Researcher: The target is a carboxypeptidase from Actinomycetes, possibly just one domain: MATQTYTVNAWTPKGFYQPIDMGGVLNTVKAGSTVPAKFELFAGATELTDTSVVSMGVRPIQCSLLAVQDSIDITATGNTSLRYDSTGGQYIYNWKTPNMPGSCFQLTMTAADGSHIDANFKLK

The starting binder is a nanobody, numbered sequentially along its chain: QVQLQESGGGLVQAGGSLRLSCAASGSIDSDDVLTWYRQAPGKQREWVATMFDSGHKEYASSVEGRFTLSRDNAKNTVYLQMNSLKPEDTAVYYCNLDTEDDSYWGQGTQVTVSS

In silico complex, binder last:
């Protein structure tokens, strides 16, 4: 019997899919360009498709990954760019990045059960 | 409503080349993002390459250096030049166009690389 206590979320997110790199690395994209963030969300073996259970957020971060700091959460857009693509079998959020070369941001998907995935970007 | 049509697939010997085309029936907005995927029988769909709206291109590590994206805006067409083909490149290749409001998929073109 394990002595550790874990918080276990009910759902399993998958993504963000390539070309977005996960794992804390800094994705370099041209400022003002659109990033199609693609992901899936599972409740056990059942894939969820309802957009109302997903929230997207963008917040500024320091470009030095060693000095990542809490910042004011800013929802850069509403969920109007978020959809479920039934042909592709995945959620898509098209993030139109601001025209702010040199700035760094974190894109986050948060599911209604508290699960989340994050990706970091540097605009050039 | 946009329709996508892939073409240029076929049978080729290992080490050979093919050029795939993804032609759009409507205008491709400069803000749209085009991605190539491939799917071999019994496998999950695999990301191959993406051309961002900026013209920036990203490639899967398995194809980088061998595959090249290009675009002809006058023809509303994106190309995938595939060089030094290997048997593991055998798959149906799909193009996907992501717009602000919708995602469109072509029906695919078969690429078969014989050893």
């Amino acid at each position: 019997m394990a002595t550790q206590t874990y918080t276990v979320n009910a759902w399993t997110p998958k993504g963000f899919y390539q070309p977005i790199d996960m794992g804390g690395v800094l994705n370099t994209v041209k400022a003002g360009s659109t990033v199609p963030a693609k992901f899936e969300l599972f409740a056990g073996a059942t894939e969820l498709t309802d957009t109302s259970v997903v929230s997207m957020g963008v917040r500024p971060i320091q470009c030095s990954l060693l000095a990542v700091q809490d910042s004011i959460d800013i929802t850069a857009t509403g969920n109007t760019s978020l959809r479920y693509d039934s042909t592709g079998g995945q959620y898509i959020y098209n993030w139109k990045t601001p025209n702010m070369p040199g700035s760094c941001f974190q894109l986050t998907m948060t599911a209604a059960d508290g699960s989340h995935i994050d990706a970091n970007f540097k605009l050039k | 409503q946009v329709q996508l049509q892939e073409s240029g697939g076929g049978l080729v010997q290992a080490g050979g080349s093919l050029r795939l085309s993804c032609a759009a029936s409507g205008s491709i907005d400069s803000d749209d993002v085009l991605t190539w995927y491939r799917q071999a029988p019994g496998k999950q769909r695999e990301w191959v390459a993406t051309m961002f709206d900026s013209g920036h291109k990203e490639y899967a590590s398995s194809v980088e250096g061998r595959f090249t994206l290009s675009r002809d805006n006058a023809k509303n067409t994106v190309y995938l030049q595939m060089n030094s083909l290997k048997p593991e490149d055998t798959a149906v290749y799909y193009c996907n166009l992501d717009t602000e409001d919708d995602s469109y998929w072509g029906q695919g073109t078969q690429v078969t690389v014989s050893s």

All structures and binding outcomes here are computed, not measured.

Binder Ser103, in CDR3, hydrogen-bonds to target Arg83 and rests against Asp85. Is p.Ser103Gln good or bad for predicted binding?

Modeller: Bad. Glutamine hydrogen-bonds to target Asp85 and reaches Ile92, but loses the Arg83 bond, apparently a poor trade.

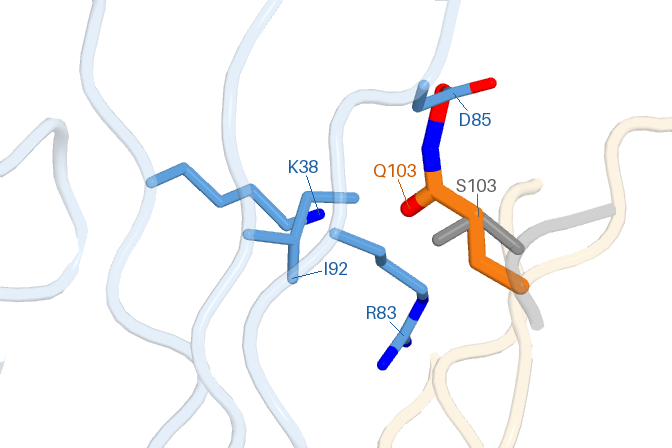
The p.Ser103Gln site with target Arg83, Asp85 and Ile92, showing the old side chain in gray, the new in orange and target residues in blue. Throughout, dashed lines are the polar contacts of just the one model drawn; the text goes by what most predictions agree on, which may be fewer bonds.

Researcher: Binder Asp101, in CDR3, only grazes target Arg83. True or false: p.Asp101Glu strengthens predicted binding.

Modeller: False; it is essentially unchanged. Glutamate keeps the same charge and marginal contact. The starting design remains the parent.

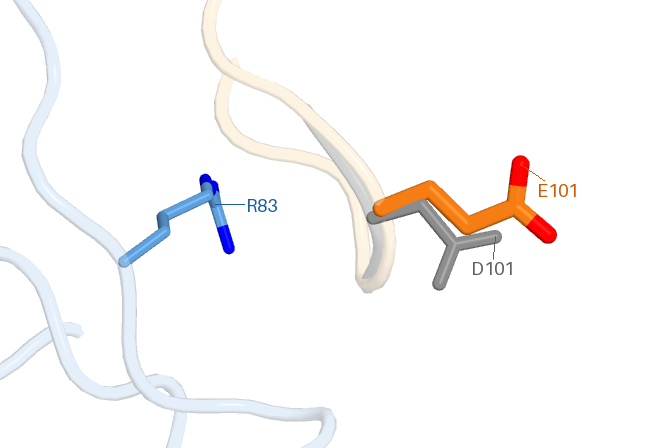
The p.Asp101Glu site with target Arg83.

Researcher: Back at binder Ser103, which touches target Arg83 and Asp85, I'm curious whether p.Ser103Arg is predicted to bind more firmly than the parent.

Modeller: No, far less firmly, and no reliable binding arrangement emerges. A long, positive side chain probably crowds the site and repels target Arg83.

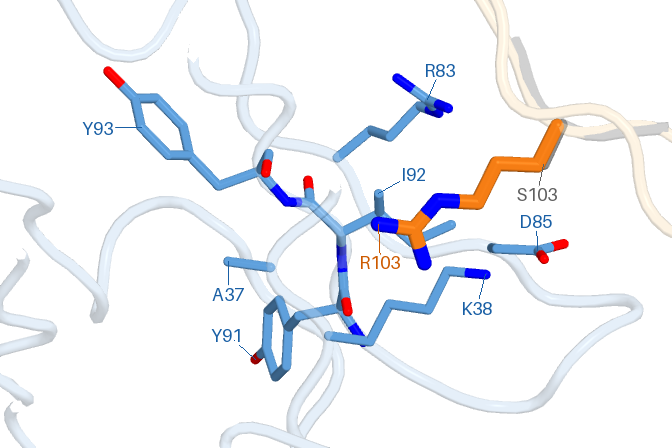
The p.Ser103Arg variant overlaid on the parent's pose, with target Lys38, Arg83, Asp85 and Ile92.

Researcher: Binder Asp98, in CDR3, forms a salt bridge with target Lys38. Indicate whether p.Asp98Ser raises, lowers or preserves predicted binding.

Modeller: It lowers it sharply, leaving the binder's placement uncertain. Serine cannot balance the lysine's charge, which suggests that the bridge anchors this loop.

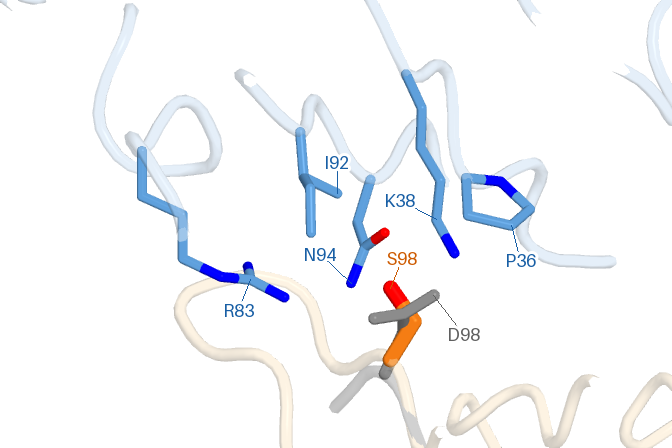
The p.Asp98Ser variant overlaid on the parent's pose, with target Lys38, Arg83 and Asn94.

Researcher: Binder Glu58, in CDR2, lies against target Pro19. Is p.Glu58Tyr good or bad in the model?

Modeller: Bad. Tyrosine hydrogen-bonds to the backbone of target Thr28 but leaves Pro19, and the new bond evidently doesn't compensate.

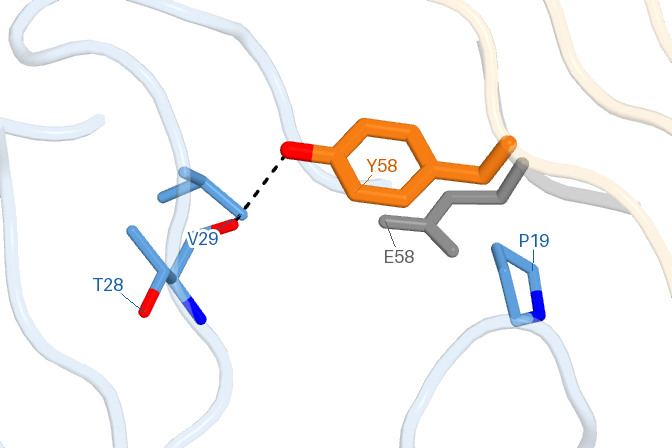
The p.Glu58Tyr site with target Pro19 and Thr28.

Researcher: Binder Val33, in CDR1, sits against target Thr34 and Pro36. True or false: p.Val33Arg improves computed binding.

Modeller: False; it gets much weaker, with no dependable docking. A spot suited to compact, nonpolar valine likely cannot bury a long, charged side chain.

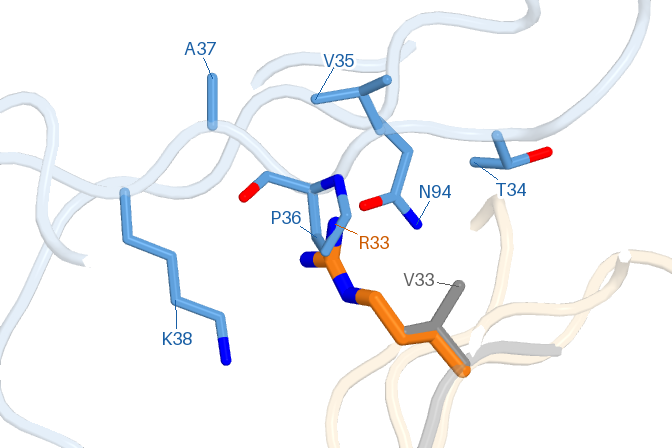
The p.Val33Arg variant overlaid on the parent's pose, with target Thr34, Pro36 and Lys38.

Researcher: Binder Thr50, in CDR2, touches target Pro19. Would you expect p.Thr50Phe to hold the target more firmly?

Modeller: No, much less firmly; the complex cannot be placed with confidence. Aromatic rings often stack well on proline, but binder Trp47 and Phe52 already flank this one, probably leaving no room.

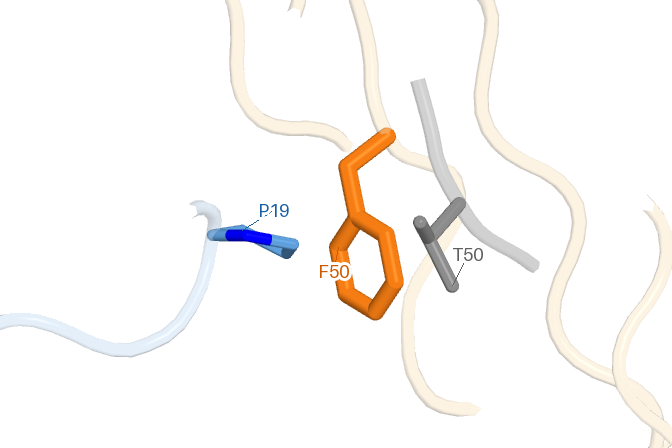
The p.Thr50Phe site with target Pro19.

Researcher: Returning to binder Asp101, at the fringe of target Arg83, does p.Asp101Ser raise, lower or preserve predicted binding?

Modeller: It raises it, and this variant becomes the parent. Serine also just brushes the arginine, so contacts don't explain the gain. Shedding a negative charge may help a loop with several acidic residues.

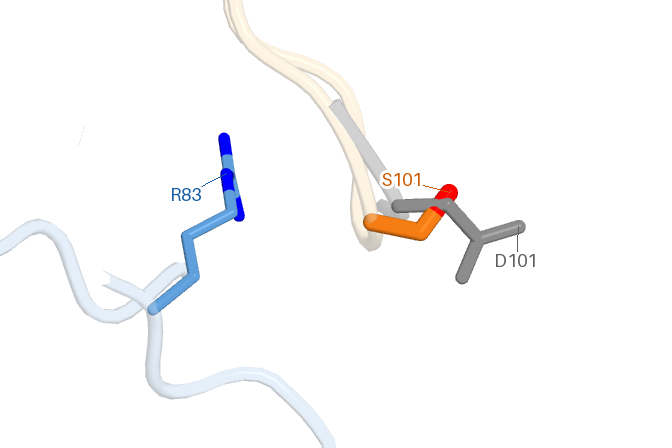
The p.Asp101Ser site with target Arg83.

Researcher: Binder Ser101 now makes that faint contact with target Arg83. Is p.Ser101Trp good or bad for modelled binding?

Modeller: Bad, despite a new backbone hydrogen bond to target Arg83. The large ring perhaps finds no hydrophobic surface to cover. Serine stays.

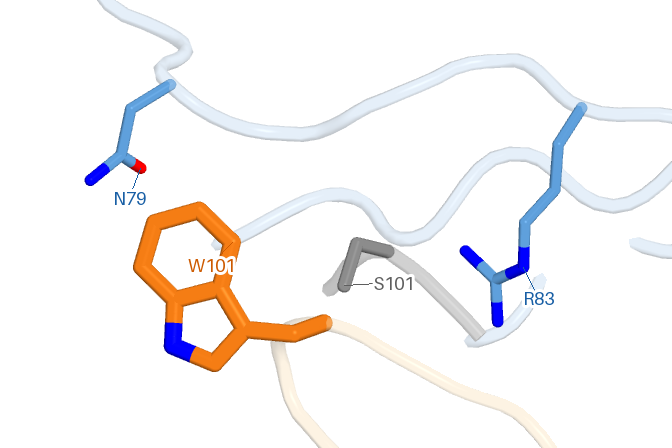
The p.Ser101Trp site with target Asn79 and Arg83.

Researcher: Binder Asp102, in CDR3, hydrogen-bonds through its backbone to target Arg83. True or false: p.Asp102Asn strengthens predicted binding.

Modeller: False; it stays about level, and the parent stands. The backbone bond persists, which may be why the charge matters little here.

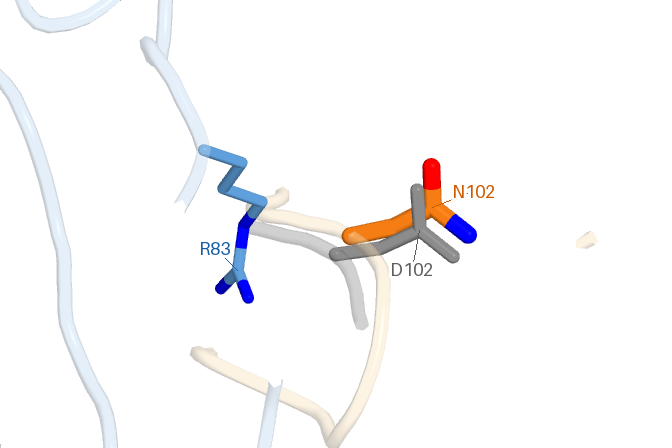
The p.Asp102Asn site with target Arg83.

Researcher: In this parent, binder Asp98 pairs with target Lys38, touches Ile92 and makes a backbone hydrogen bond to Asn94. Is p.Asp98Asn predicted to bind more firmly?

Modeller: No, far less firmly. Asparagine merely touches target Pro36, while binder Thr99 and Ser103 lose their hydrogen bonds to target Arg83. New bonds from binder Ser54 and Ser103 don't make up for it. With both serine and the similarly shaped asparagine faring badly, the charge looks essential.

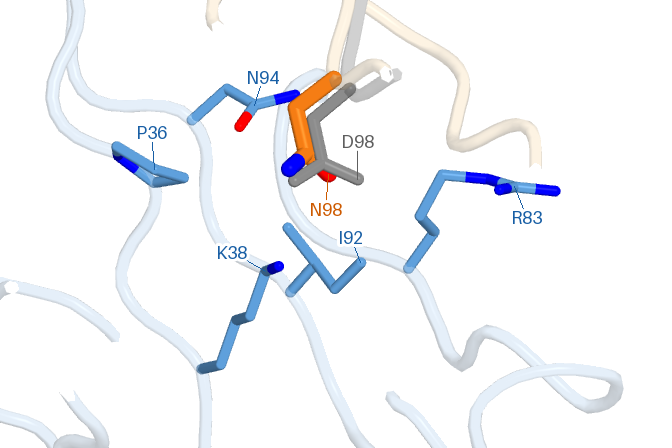
The p.Asp98Asn site with target Pro36, Lys38 and Arg83.

Researcher: Again take binder Ser101, scarcely touching target Arg83. Indicate whether p.Ser101Arg raises, lowers or preserves computed binding.

Modeller: It raises it, giving a new parent. The contact remains marginal, and binder Asp98 now lies near the like-charged target Asp85, so the contacts offer no explanation. Arginine may offset the loop's negative charge while tolerating solvent better than tryptophan.

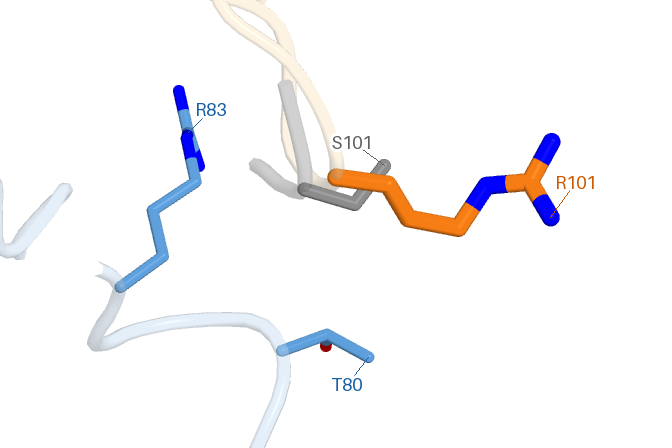
The p.Ser101Arg site with target Thr80 and Arg83.

Researcher: Binder Glu100, in CDR3, has a backbone hydrogen bond to target Arg83. Is p.Glu100Pro good or bad for predicted binding?

Modeller: Good, and it is carried forward. Proline keeps that bond, adds a backbone bond to target Ser81 and nestles against Asn79. Its ring restricts the backbone, plausibly holding the loop in a shape that fits.

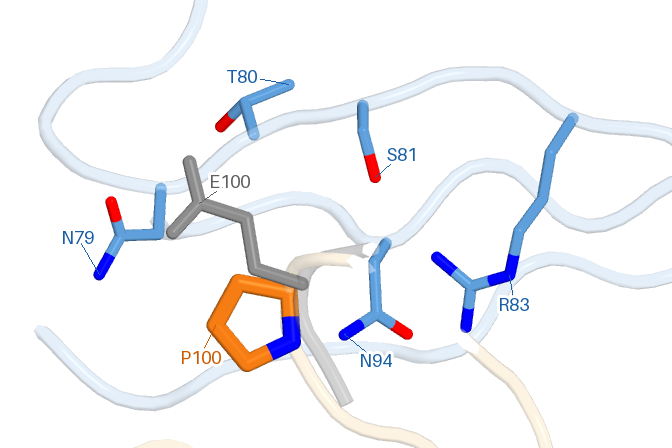
The p.Glu100Pro site with target Asn79, Ser81 and Arg83.

Researcher: Binder Ser103 still hydrogen-bonds to target Arg83 and touches Asp85. True or false: p.Ser103Asn strengthens modelled binding.

Modeller: False; it gets much weaker. Asparagine lies against target Asp85 and Ile92, but neither it nor binder Pro100 bonds to Arg83, and binder Asp98 leaves target Ile92. As with glutamine and arginine, a larger side chain seems to spoil the fit of serine's small hydroxyl.

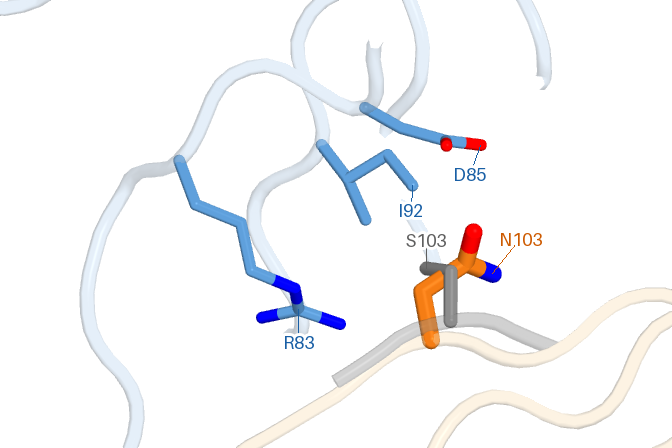
The p.Ser103Asn site with target Arg83, Asp85 and Ile92.

Researcher: The backbone of binder Thr99, in CDR3, hydrogen-bonds to target Arg83 and Asn94. I'm curious whether p.Thr99Val is expected to bind more firmly.

Modeller: No, far less firmly, with no trustworthy arrangement of the complex. Backbone contacts alone don't explain this, since valine is nearly the same shape. Threonine's hydroxyl may support the loop's conformation.

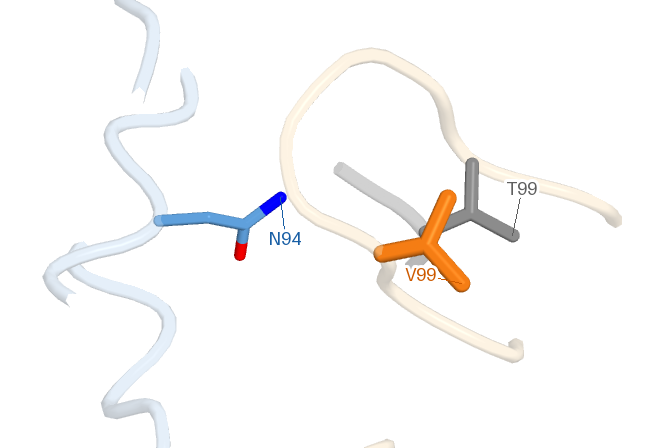
The p.Thr99Val site with target Asn94.

Researcher: Binder Asp53, in CDR2, rests against target Ser33 and Thr34, hydrogen-bonding to the latter's backbone and side chain. Does p.Asp53Met raise, lower or preserve predicted binding?

Modeller: It lowers it. Methionine finds no lasting contact, and binder Ser54 leaves target Lys30, although binder Asp31 gains a backbone bond to target Thr34. Losing aspartate's hydrogen bonds is the likely cost.

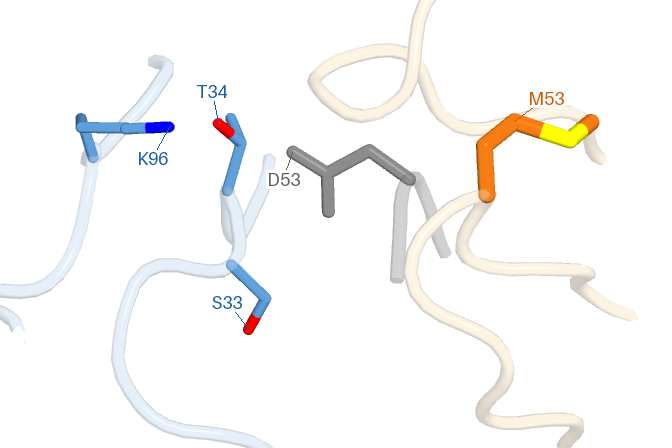
The p.Asp53Met site with target Ser33, Thr34 and Lys96.

Researcher: For that same binder Asp53, against target Ser33 and Thr34, is p.Asp53Ile good or bad in the predictions?

Modeller: Very bad. Isoleucine also fails to settle on the target, and binder Ser54 again leaves target Lys30. This polar edge seems to need a hydrogen-bond partner, and isoleucine's branching may add strain.

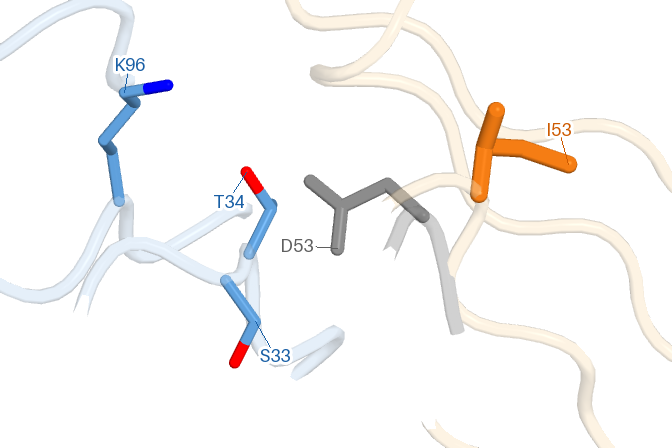
The p.Asp53Ile site with target Ser33, Thr34 and Lys96.

Researcher: Binder Phe52, in CDR2, spans target Pro19 and Pro36. True or false: p.Phe52Ile strengthens predicted binding.

Modeller: False; it is about the same, so phenylalanine stays. Isoleucine keeps only Pro36, and binder Asp53 loses its hydrogen bonds to target Thr34. Gains elsewhere may compensate: binder His56 touches target Val29, and binder Asp98 bonds to target Arg83 and Asn94.

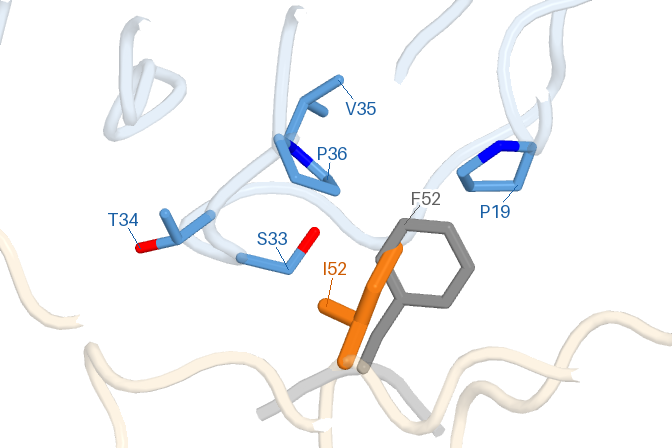
The p.Phe52Ile site with target Pro19, Thr34 and Pro36.

Researcher: Which design comes out best?

Modeller: The one carrying p.Glu100Pro/p.Asp101Arg, predicted to bind far better than the start, with a confidently modelled interface: QVQLQESGGGLVQAGGSLRLSCAASGSIDSDDVLTWYRQAPGKQREWVATMFDSGHKEYASSVEGRFTLSRDNAKNTVYLQMNSLKPEDTAVYYCNLDTPRDSYWGQGTQVTVSS

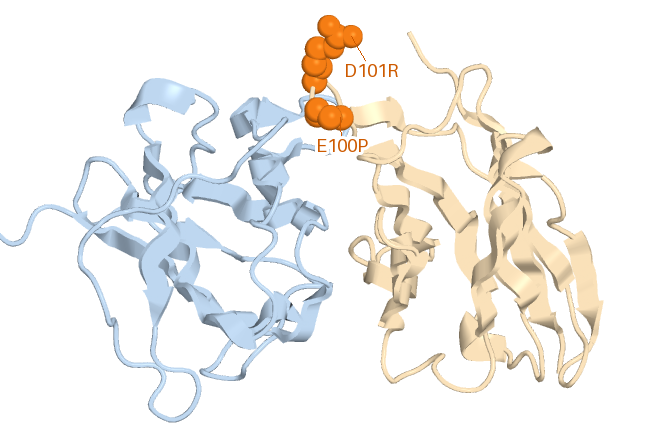
The final complex, with the target in pale blue, the binder in pale orange and side chains that differ from the start as orange spheres.

Researcher: What does this target want from a binder?

Modeller: The predictions favor a CDR3 fitted to the target strands bearing Lys38, Arg83 and Asn94. In the binder, that means negative Asp98 for the salt bridge, threonine at 99, rigid proline at 100 and small, hydrogen-bonding serine at 103. Peripheral position 101 does best with arginine, while 102 accepts aspartate or asparagine.

Elsewhere they favor compact Val33 and Thr50 against the target's prolines, a hydrophobic residue at 52, Asp53 for target Thr34, and glutamate over tyrosine at 58. Binder Asp31 and framework residues Tyr37, Arg45, Trp47 and Trp105 also make contacts, but go untested.

They argue against adding bulk at 33, 50 or 103, neutralizing 98, putting tryptophan at 101, or making 53 or 99 nonpolar.